The target is an HTH hxlR-type domain-containing protein from Bacillota, represented by this sequence: MSQVMEVVGGKWRLNVLWVINKYQSIRFNQLKREVNGITTIMLTRSLDILITNELVEKVDFQTLPLHVKYQLSSKGKSLMPLLKQINQWGKLYL

The starting design is a minibinder of 84 residues: QSLEEVVRRTREVLKTDDARPRKEVLAILDYVTDLVAKYAPEYAEEFSNLYPIAEKGFKEGDRREEKRALRKMIAILEKIIAEQ

The site combines target helices, carrying Phe28, Asn29, Arg33, Thr40, Ile41, Thr44 and Asp48, with strands carrying Lys58, His67, Val68 and Tyr70. The binder's second helix lies across it, placing Asp30, Thr33 and Asp34 around target Phe28, while its third helix runs from target Ile41 to Arg33. All structures and outcomes here are computed rather than measured, with effects on binding predicted by evaluating modelled interfaces. Each candidate is compared with the baseline, the best design up to that point, which is initially the starting sequence.

R9S, in the first helix, ranks far lower than the baseline. Binder Arg9 only grazes target Pro65, yet the serine variant cannot be placed on the target with confidence. So slight a contact does not explain so large an effect.

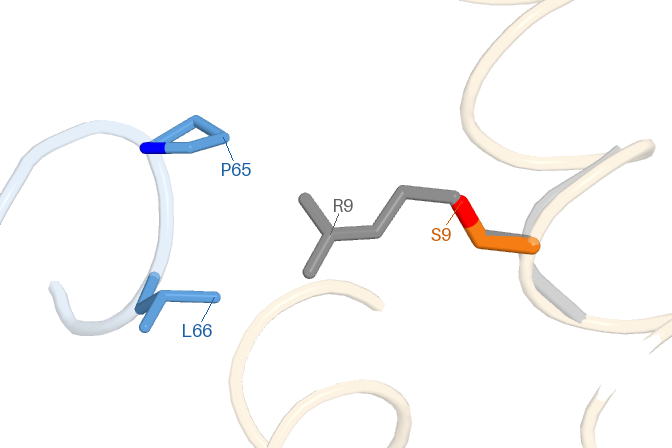
R9S is overlaid on the baseline pose near target Pro65 and Leu66, with the old side chain gray, the new one orange and the target's residues blue. Throughout, dashed lines are the polar contacts of just the one model drawn; the text counts only contacts that most of the models share.

E55R, in the third helix, is strongly disfavored by the calculation. Binder Glu55 forms a salt bridge with target Arg33, and the variant has no reliable pose. Reversing the charge probably turns an attraction into repulsion between two arginines.

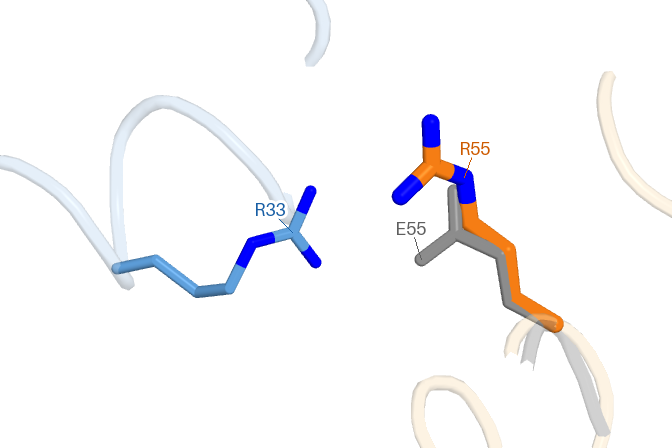
E55R is superposed on the baseline pose beside target Arg33.

D34L, in the second helix, leaves the ranking about the same and is not carried forward. Binder Asp34 rests against target Phe28 and hydrogen-bonds to Thr44 and Tyr70, whereas leucine keeps only the Phe28 contact. Either those hydrogen bonds contribute little, or a nonpolar side chain beside the aromatic ring makes up for them.

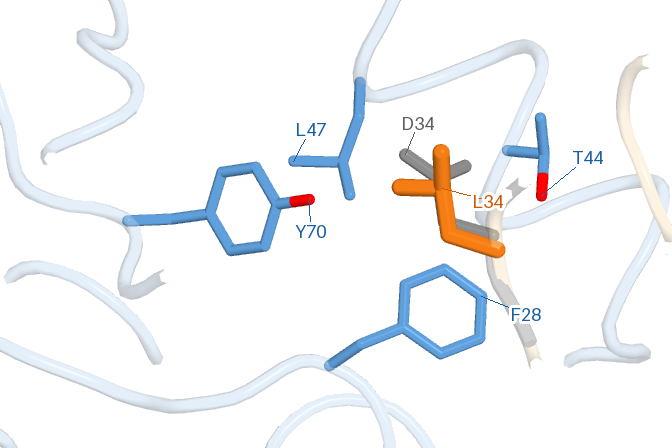
D34L is shown with target Phe28, Thr44, Leu47 and Tyr70.

With Y31W, also in the second helix, predicted binding is much weaker. Binder Tyr31 lies against target Val68 and hydrogen-bonds to Lys58, and no dependable arrangement emerges for its replacement. Tryptophan remains aromatic, but it lacks the hydroxyl and its larger ring system may fit poorly against the strands.

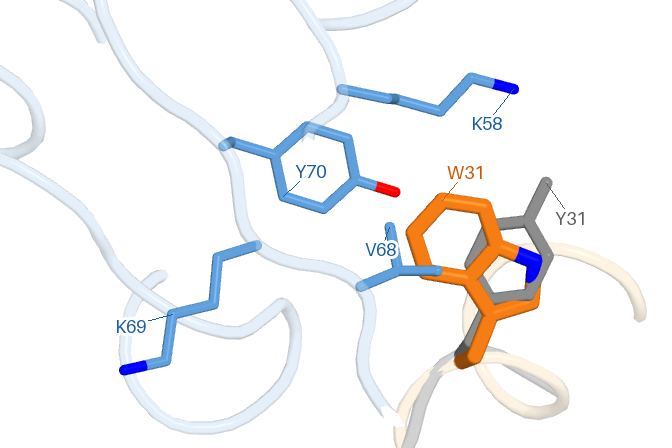
Y31W is overlaid on the baseline pose near target Lys58, Val68, Lys69 and Tyr70.

The T33S candidate ranks far worse. Binder Thr33, on the second helix, sits against target Phe28 and Asn29 and hydrogen-bonds to the latter. Serine retains the hydroxyl but lacks the methyl group, which may help seat this baseline, although the variant's placement is too uncertain to confirm that.

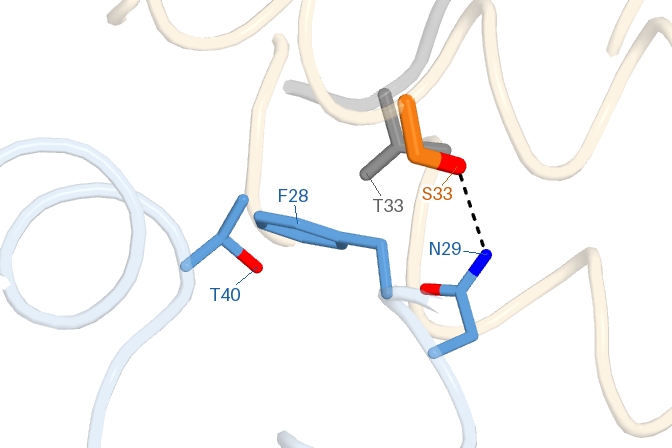
T33S is shown with target Phe28, Asn29 and Thr40.

T33W also ranks far lower, and yields no trustworthy pose. Tryptophan removes the hydroxyl available to target Asn29 and puts a bulky ring where the binder helix closely approaches Phe28, so crowding is a likely cause.

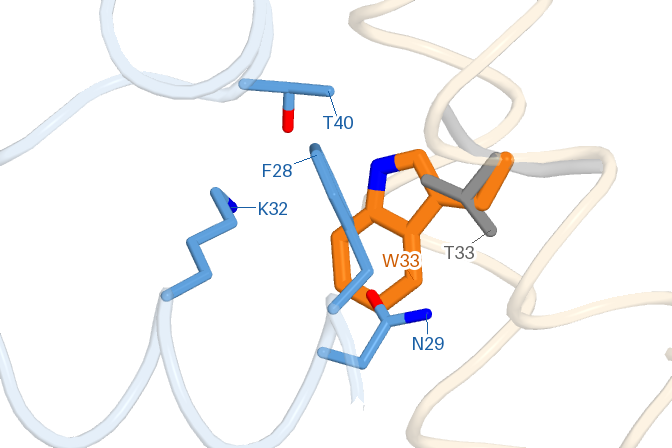
T33W is laid onto the baseline pose among target Phe28, Asn29, Lys32 and Thr40.

P52N, in the third helix, is strongly favored by the calculation and becomes the baseline. Binder Pro52 has no persistent target contact, whereas Asn52 lies against target Arg33 and hydrogen-bonds to it. Contacts also change further along the helix: binder Pro41 meets target Ile41, binder Ala44 moves from Ile41 to Thr40, and binder Glu45 gains a hydrogen bond to Thr40 as binder Ser48 loses its own. Proline lacks the backbone amide hydrogen needed for regular helical bonding, so the benefit may come from a better-seated helix as well as from the new polar contact.

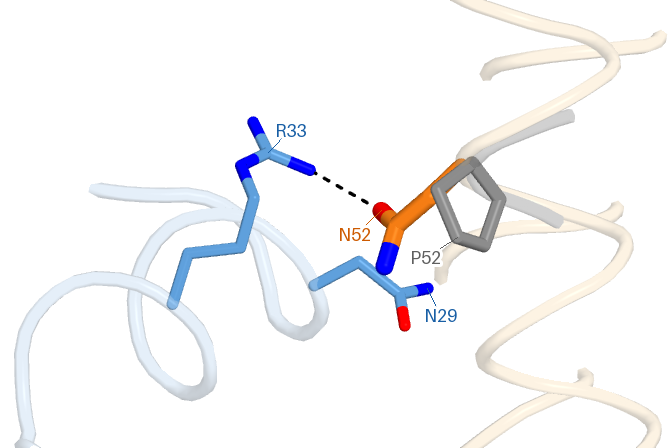
P52N is shown with target Asn29 and Arg33.

On this baseline, A37I ranks much worse. Binder Ala37, in the second helix, fits against target Thr40 and Thr44; isoleucine instead touches Phe28 and Thr40, and the pose shifts. Binder Asp30 gains a salt bridge with target Arg27 but loses its hydrogen bonds to the backbone of Phe28 and Asn29. The larger, branched side chain seems to lever the helix out of position, at a cost that new contacts with target His67 and Val68 do not repay.

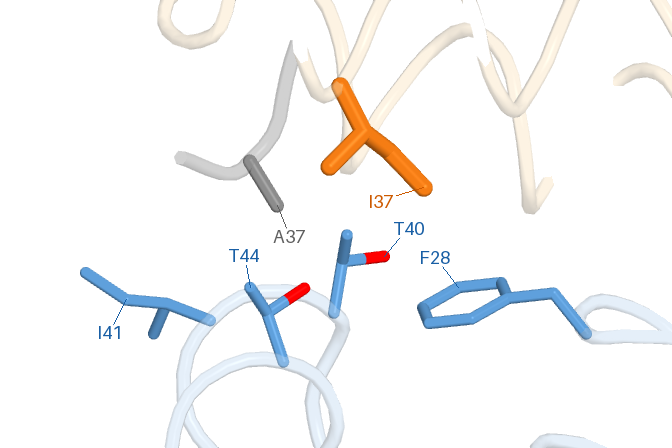
A37I is shown with target Phe28, Thr40, Ile41 and Thr44.

R9V+Y31P+T33G+E45K is heavily disfavored, and its position on the target is unresolved. In the baseline, binder Arg9 is peripheral, but Tyr31 contacts target Leu66 and Val68, and Thr33 contacts target Phe28 and Asn29. Binder Glu45 forms a salt bridge with target Lys32, touches Thr39, and hydrogen-bonds to the backbone and side chain of Thr40. Proline and glycine could destabilize the second helix, and lysine could repel Lys32, but these effects cannot be separated.

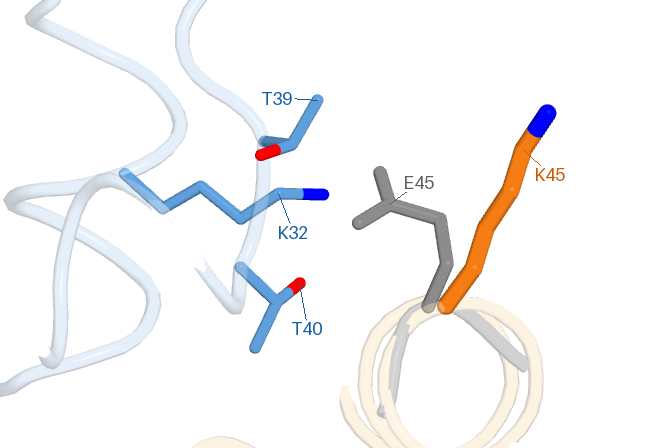
E45K is superposed on the baseline pose near target Lys32, Thr39 and Thr40.

Q1M+A19P+E24R+D34Y ranks higher, and all four mutations join P52N in the baseline. The binder's terminal Gln1 only brushes target Leu66, and Met1 has no lasting contact; neither do positions 19 and 24 of the second helix, before or after mutation. Binder Tyr34 keeps the contact with target Phe28, gives up the aspartate's hydrogen bonds to Thr44 and Tyr70, and lies against Thr44, Asp48 and Lys58, hydrogen-bonding to Asp48. Binder Lys38 meanwhile loses contact with target Thr44 and is no longer close to the like-charged Lys58. The tyrosine's broad ring and polar tip offer the most plausible explanation, but the gain can be assigned only to the group.

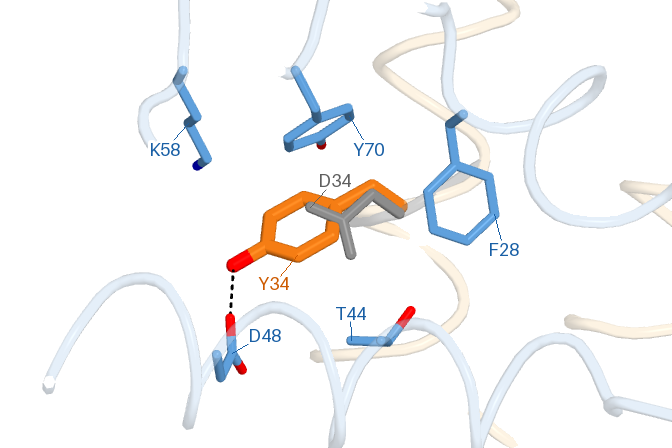
D34Y is shown with target Phe28, Thr44, Asp48, Lys58 and Tyr70.

R24K leaves predicted binding essentially unchanged, so Arg24 stays. Neither side chain engages the target steadily, and the exchange preserves the positive charge. Binder Tyr34 loses its contact with target Lys58 without evident cost, which suggests that this contact is a minor one.

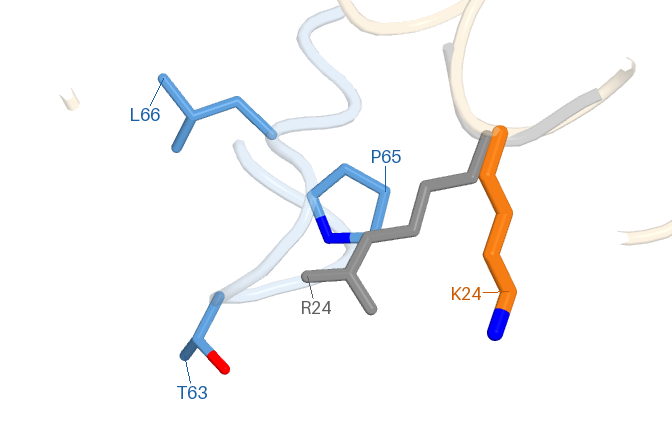
R24K is shown with target Thr63, Pro65 and Leu66.

R20L+Y34R+S48D+N49S ranks far below the baseline and has no well-defined pose. Binder Arg20 makes no regular target contact, and Asn49 only skims target Lys32. The other mutations are more central: arginine replaces the binder's Tyr34 ring against target Phe28 and Thr44, while aspartate adds a charge where binder Ser48 touches target Thr40 and hydrogen-bonds to Asn29. Either could disrupt the fit, though neither is tested alone.

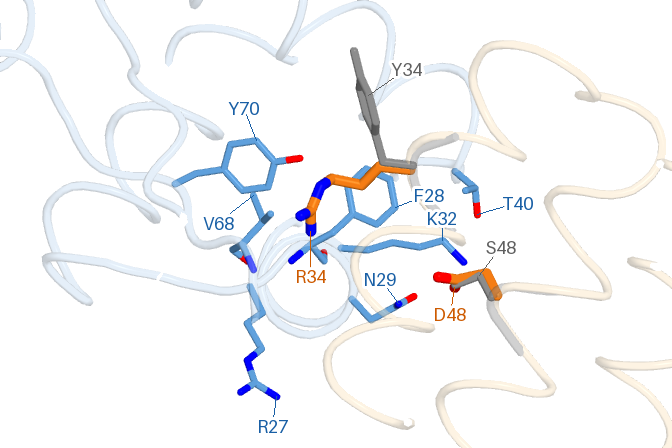
Y34R+S48D is overlaid on the baseline pose, with target residues including Phe28, Asn29, Lys32, Thr40 and Tyr70.

T33D makes predicted binding much weaker. Like threonine, aspartate contacts target Phe28 and hydrogen-bonds to Asn29, but it no longer packs against Asn29. Elsewhere, binder Ala27, Tyr34 and Pro41 lose their packing with target His67, Asp48 and Ile41, respectively, while other contacts appear, including binder Ile28 with target Pro65. A likely difficulty is the cost of partly burying a carboxylate beside an aromatic ring and near the binder's own Asp30.

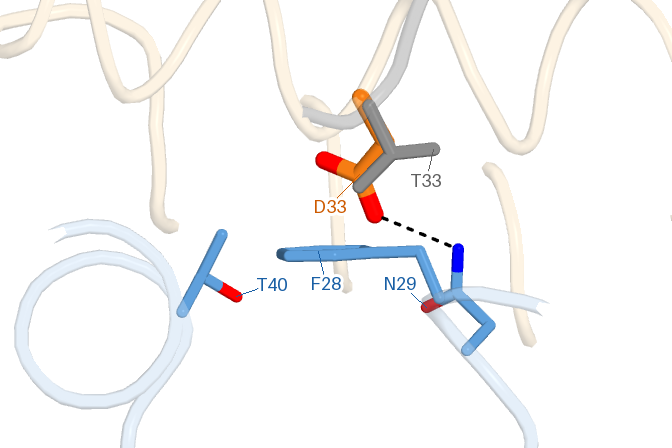
T33D is shown with target Phe28, Asn29 and Thr40.

The calculation strongly disfavors R20D+Y31I+E45K+N49W, for which it finds no convincing placement. Binder positions 20 and 49 have little or no target contact in the baseline. Isoleucine, however, cannot reproduce the hydrogen bond from binder Tyr31 to target Lys58, and E45K again reverses the charge facing target Lys32. Both candidates containing E45K fare badly, but each carries other mutations that could be responsible.

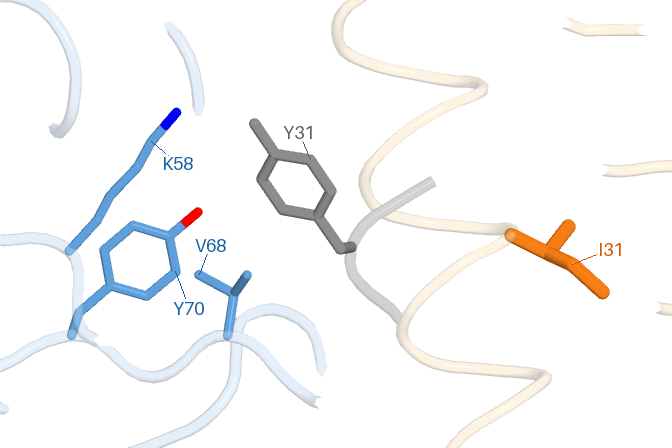
Y31I is laid onto the baseline pose beside target Lys58, Val68 and Tyr70.

A44R, in the third helix, ranks far worse. The methyl group of binder Ala44 sits directly against target Thr40, and the arginine variant cannot be positioned reliably. There is probably too little room here for a long, charged side chain.

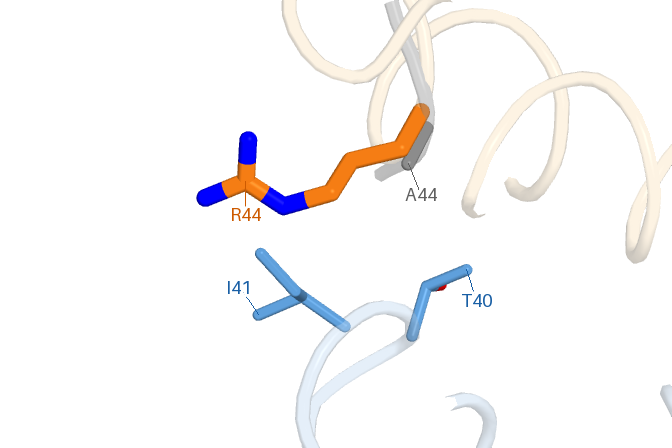
A44R is shown with target Thr40 and Ile41.

For E45Q, predicted binding is far weaker. Binder Glu45 pairs with target Lys32, rests on Thr39 and hydrogen-bonds to Thr40, whereas glutamine retains only a glancing contact with Thr40. Because the two side chains are nearly the same size, the result points to the carboxylate, which can both attract the lysine and accept hydrogen bonds from the threonine's backbone and hydroxyl.

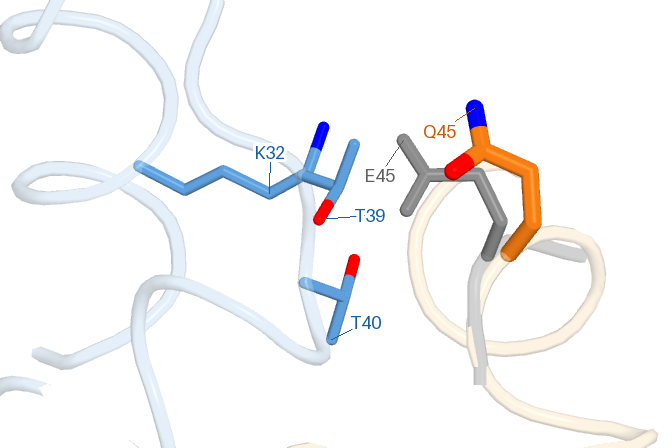
E45Q is shown with target Lys32, Thr39 and Thr40.

E55Q ranks lower than the baseline. The salt bridge to target Arg33 disappears, glutamine finds no stable contact in its place, and binder Ala27 loses touch with target His67. Together with E55R, this suggests that a negative charge is useful at position 55, although neutralizing it costs less than at position 45.

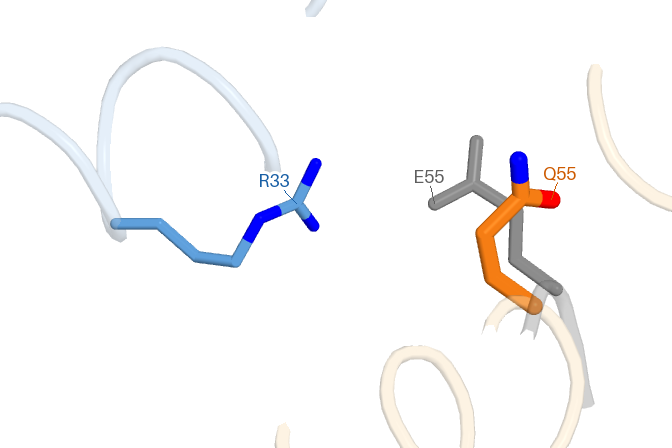
E55Q is shown with target Arg33.

R24T+A27T+D30G+Y51F is strongly disfavored and leaves the pose uncertain. Binder Arg24 has no steady partner, but Ala27 lies against target His67 and Tyr51 against target Asn29. Binder Asp30 contacts target Arg27 and Phe28, and hydrogen-bonds to the backbone of Phe28 and Asn29 as well as to the Asn29 side chain. Glycine would remove this network and make the helix more flexible, so D30G is the leading suspect, though the other mutations may contribute.

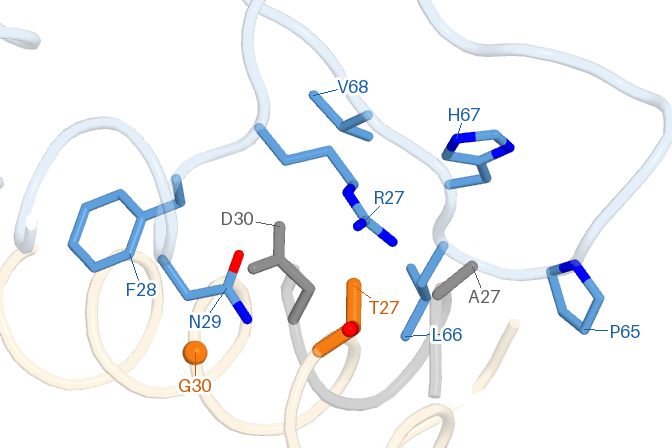
A27T+D30G is superposed on the baseline pose, with target residues including Arg27, Phe28, Asn29 and His67.

T33S, now made on the current baseline, ranks about level with it and is not adopted. Serine keeps the contact with target Phe28 and the hydrogen bond to Asn29 but loses the packing against Asn29, while binder Ile28 gains contact with target Pro65. The same mutation is strongly disfavored in the starting design, so the intervening changes may have made the methyl group dispensable. Aspartate loses the same Asn29 packing and fares much worse, which supports charge or shape as the difficulty with T33D.

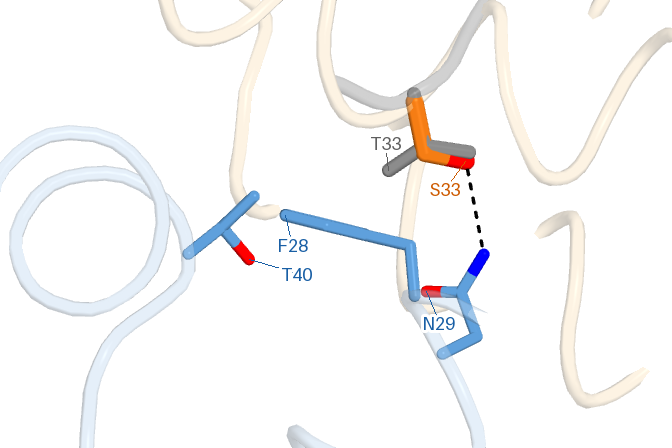
T33S is shown beside target Phe28, Asn29 and Thr40.

The best design overall carries Q1M+A19P+E24R+D34Y+P52N, ranks far higher than the start and has a confidently predicted interface. Its sequence is: MSLEEVVRRTREVLKTDDPRPRKRVLAILDYVTYLVAKYAPEYAEEFSNLYNIAEKGFKEGDRREEKRALRKMIAILEKIIAEQ

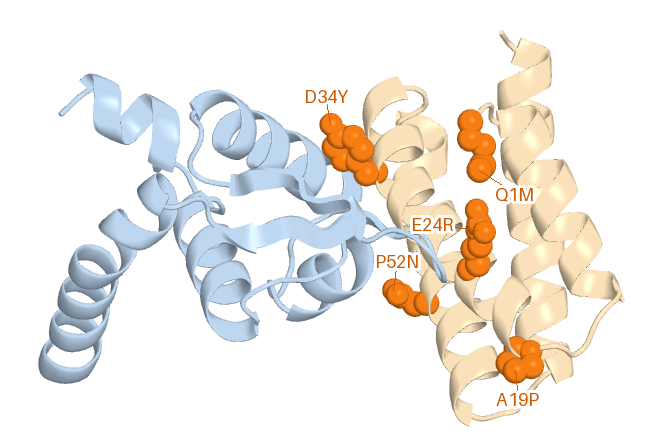
The whole final complex is shown with the target pale blue, the binder pale orange and the side chains that differ from the start as orange spheres.

Against this target, the predictions favor a binder that engages through both its second and third helices. On the second, Asp30 bonds to the backbone at target Phe28 and Asn29, Tyr31 reaches target Lys58 and Val68, and position 33 suits a small, neutral hydroxyl side chain, with threonine more dependable than serine. Position 34 accepts varied side chains against target Phe28; the best design has a tyrosine there that extends to target Asp48, although its separate contribution is untested. On the third helix, the predictions favor carboxylates at 45 and 55, facing target Lys32 and Arg33, and asparagine at 52. Binder positions 37 and 44, both against target Thr40, are best kept as small as alanine. The calculation argues against bulk at 33, 37 or 44, tryptophan at 31, a negative charge at 33, proline at 52, and the loss of either glutamate's charge.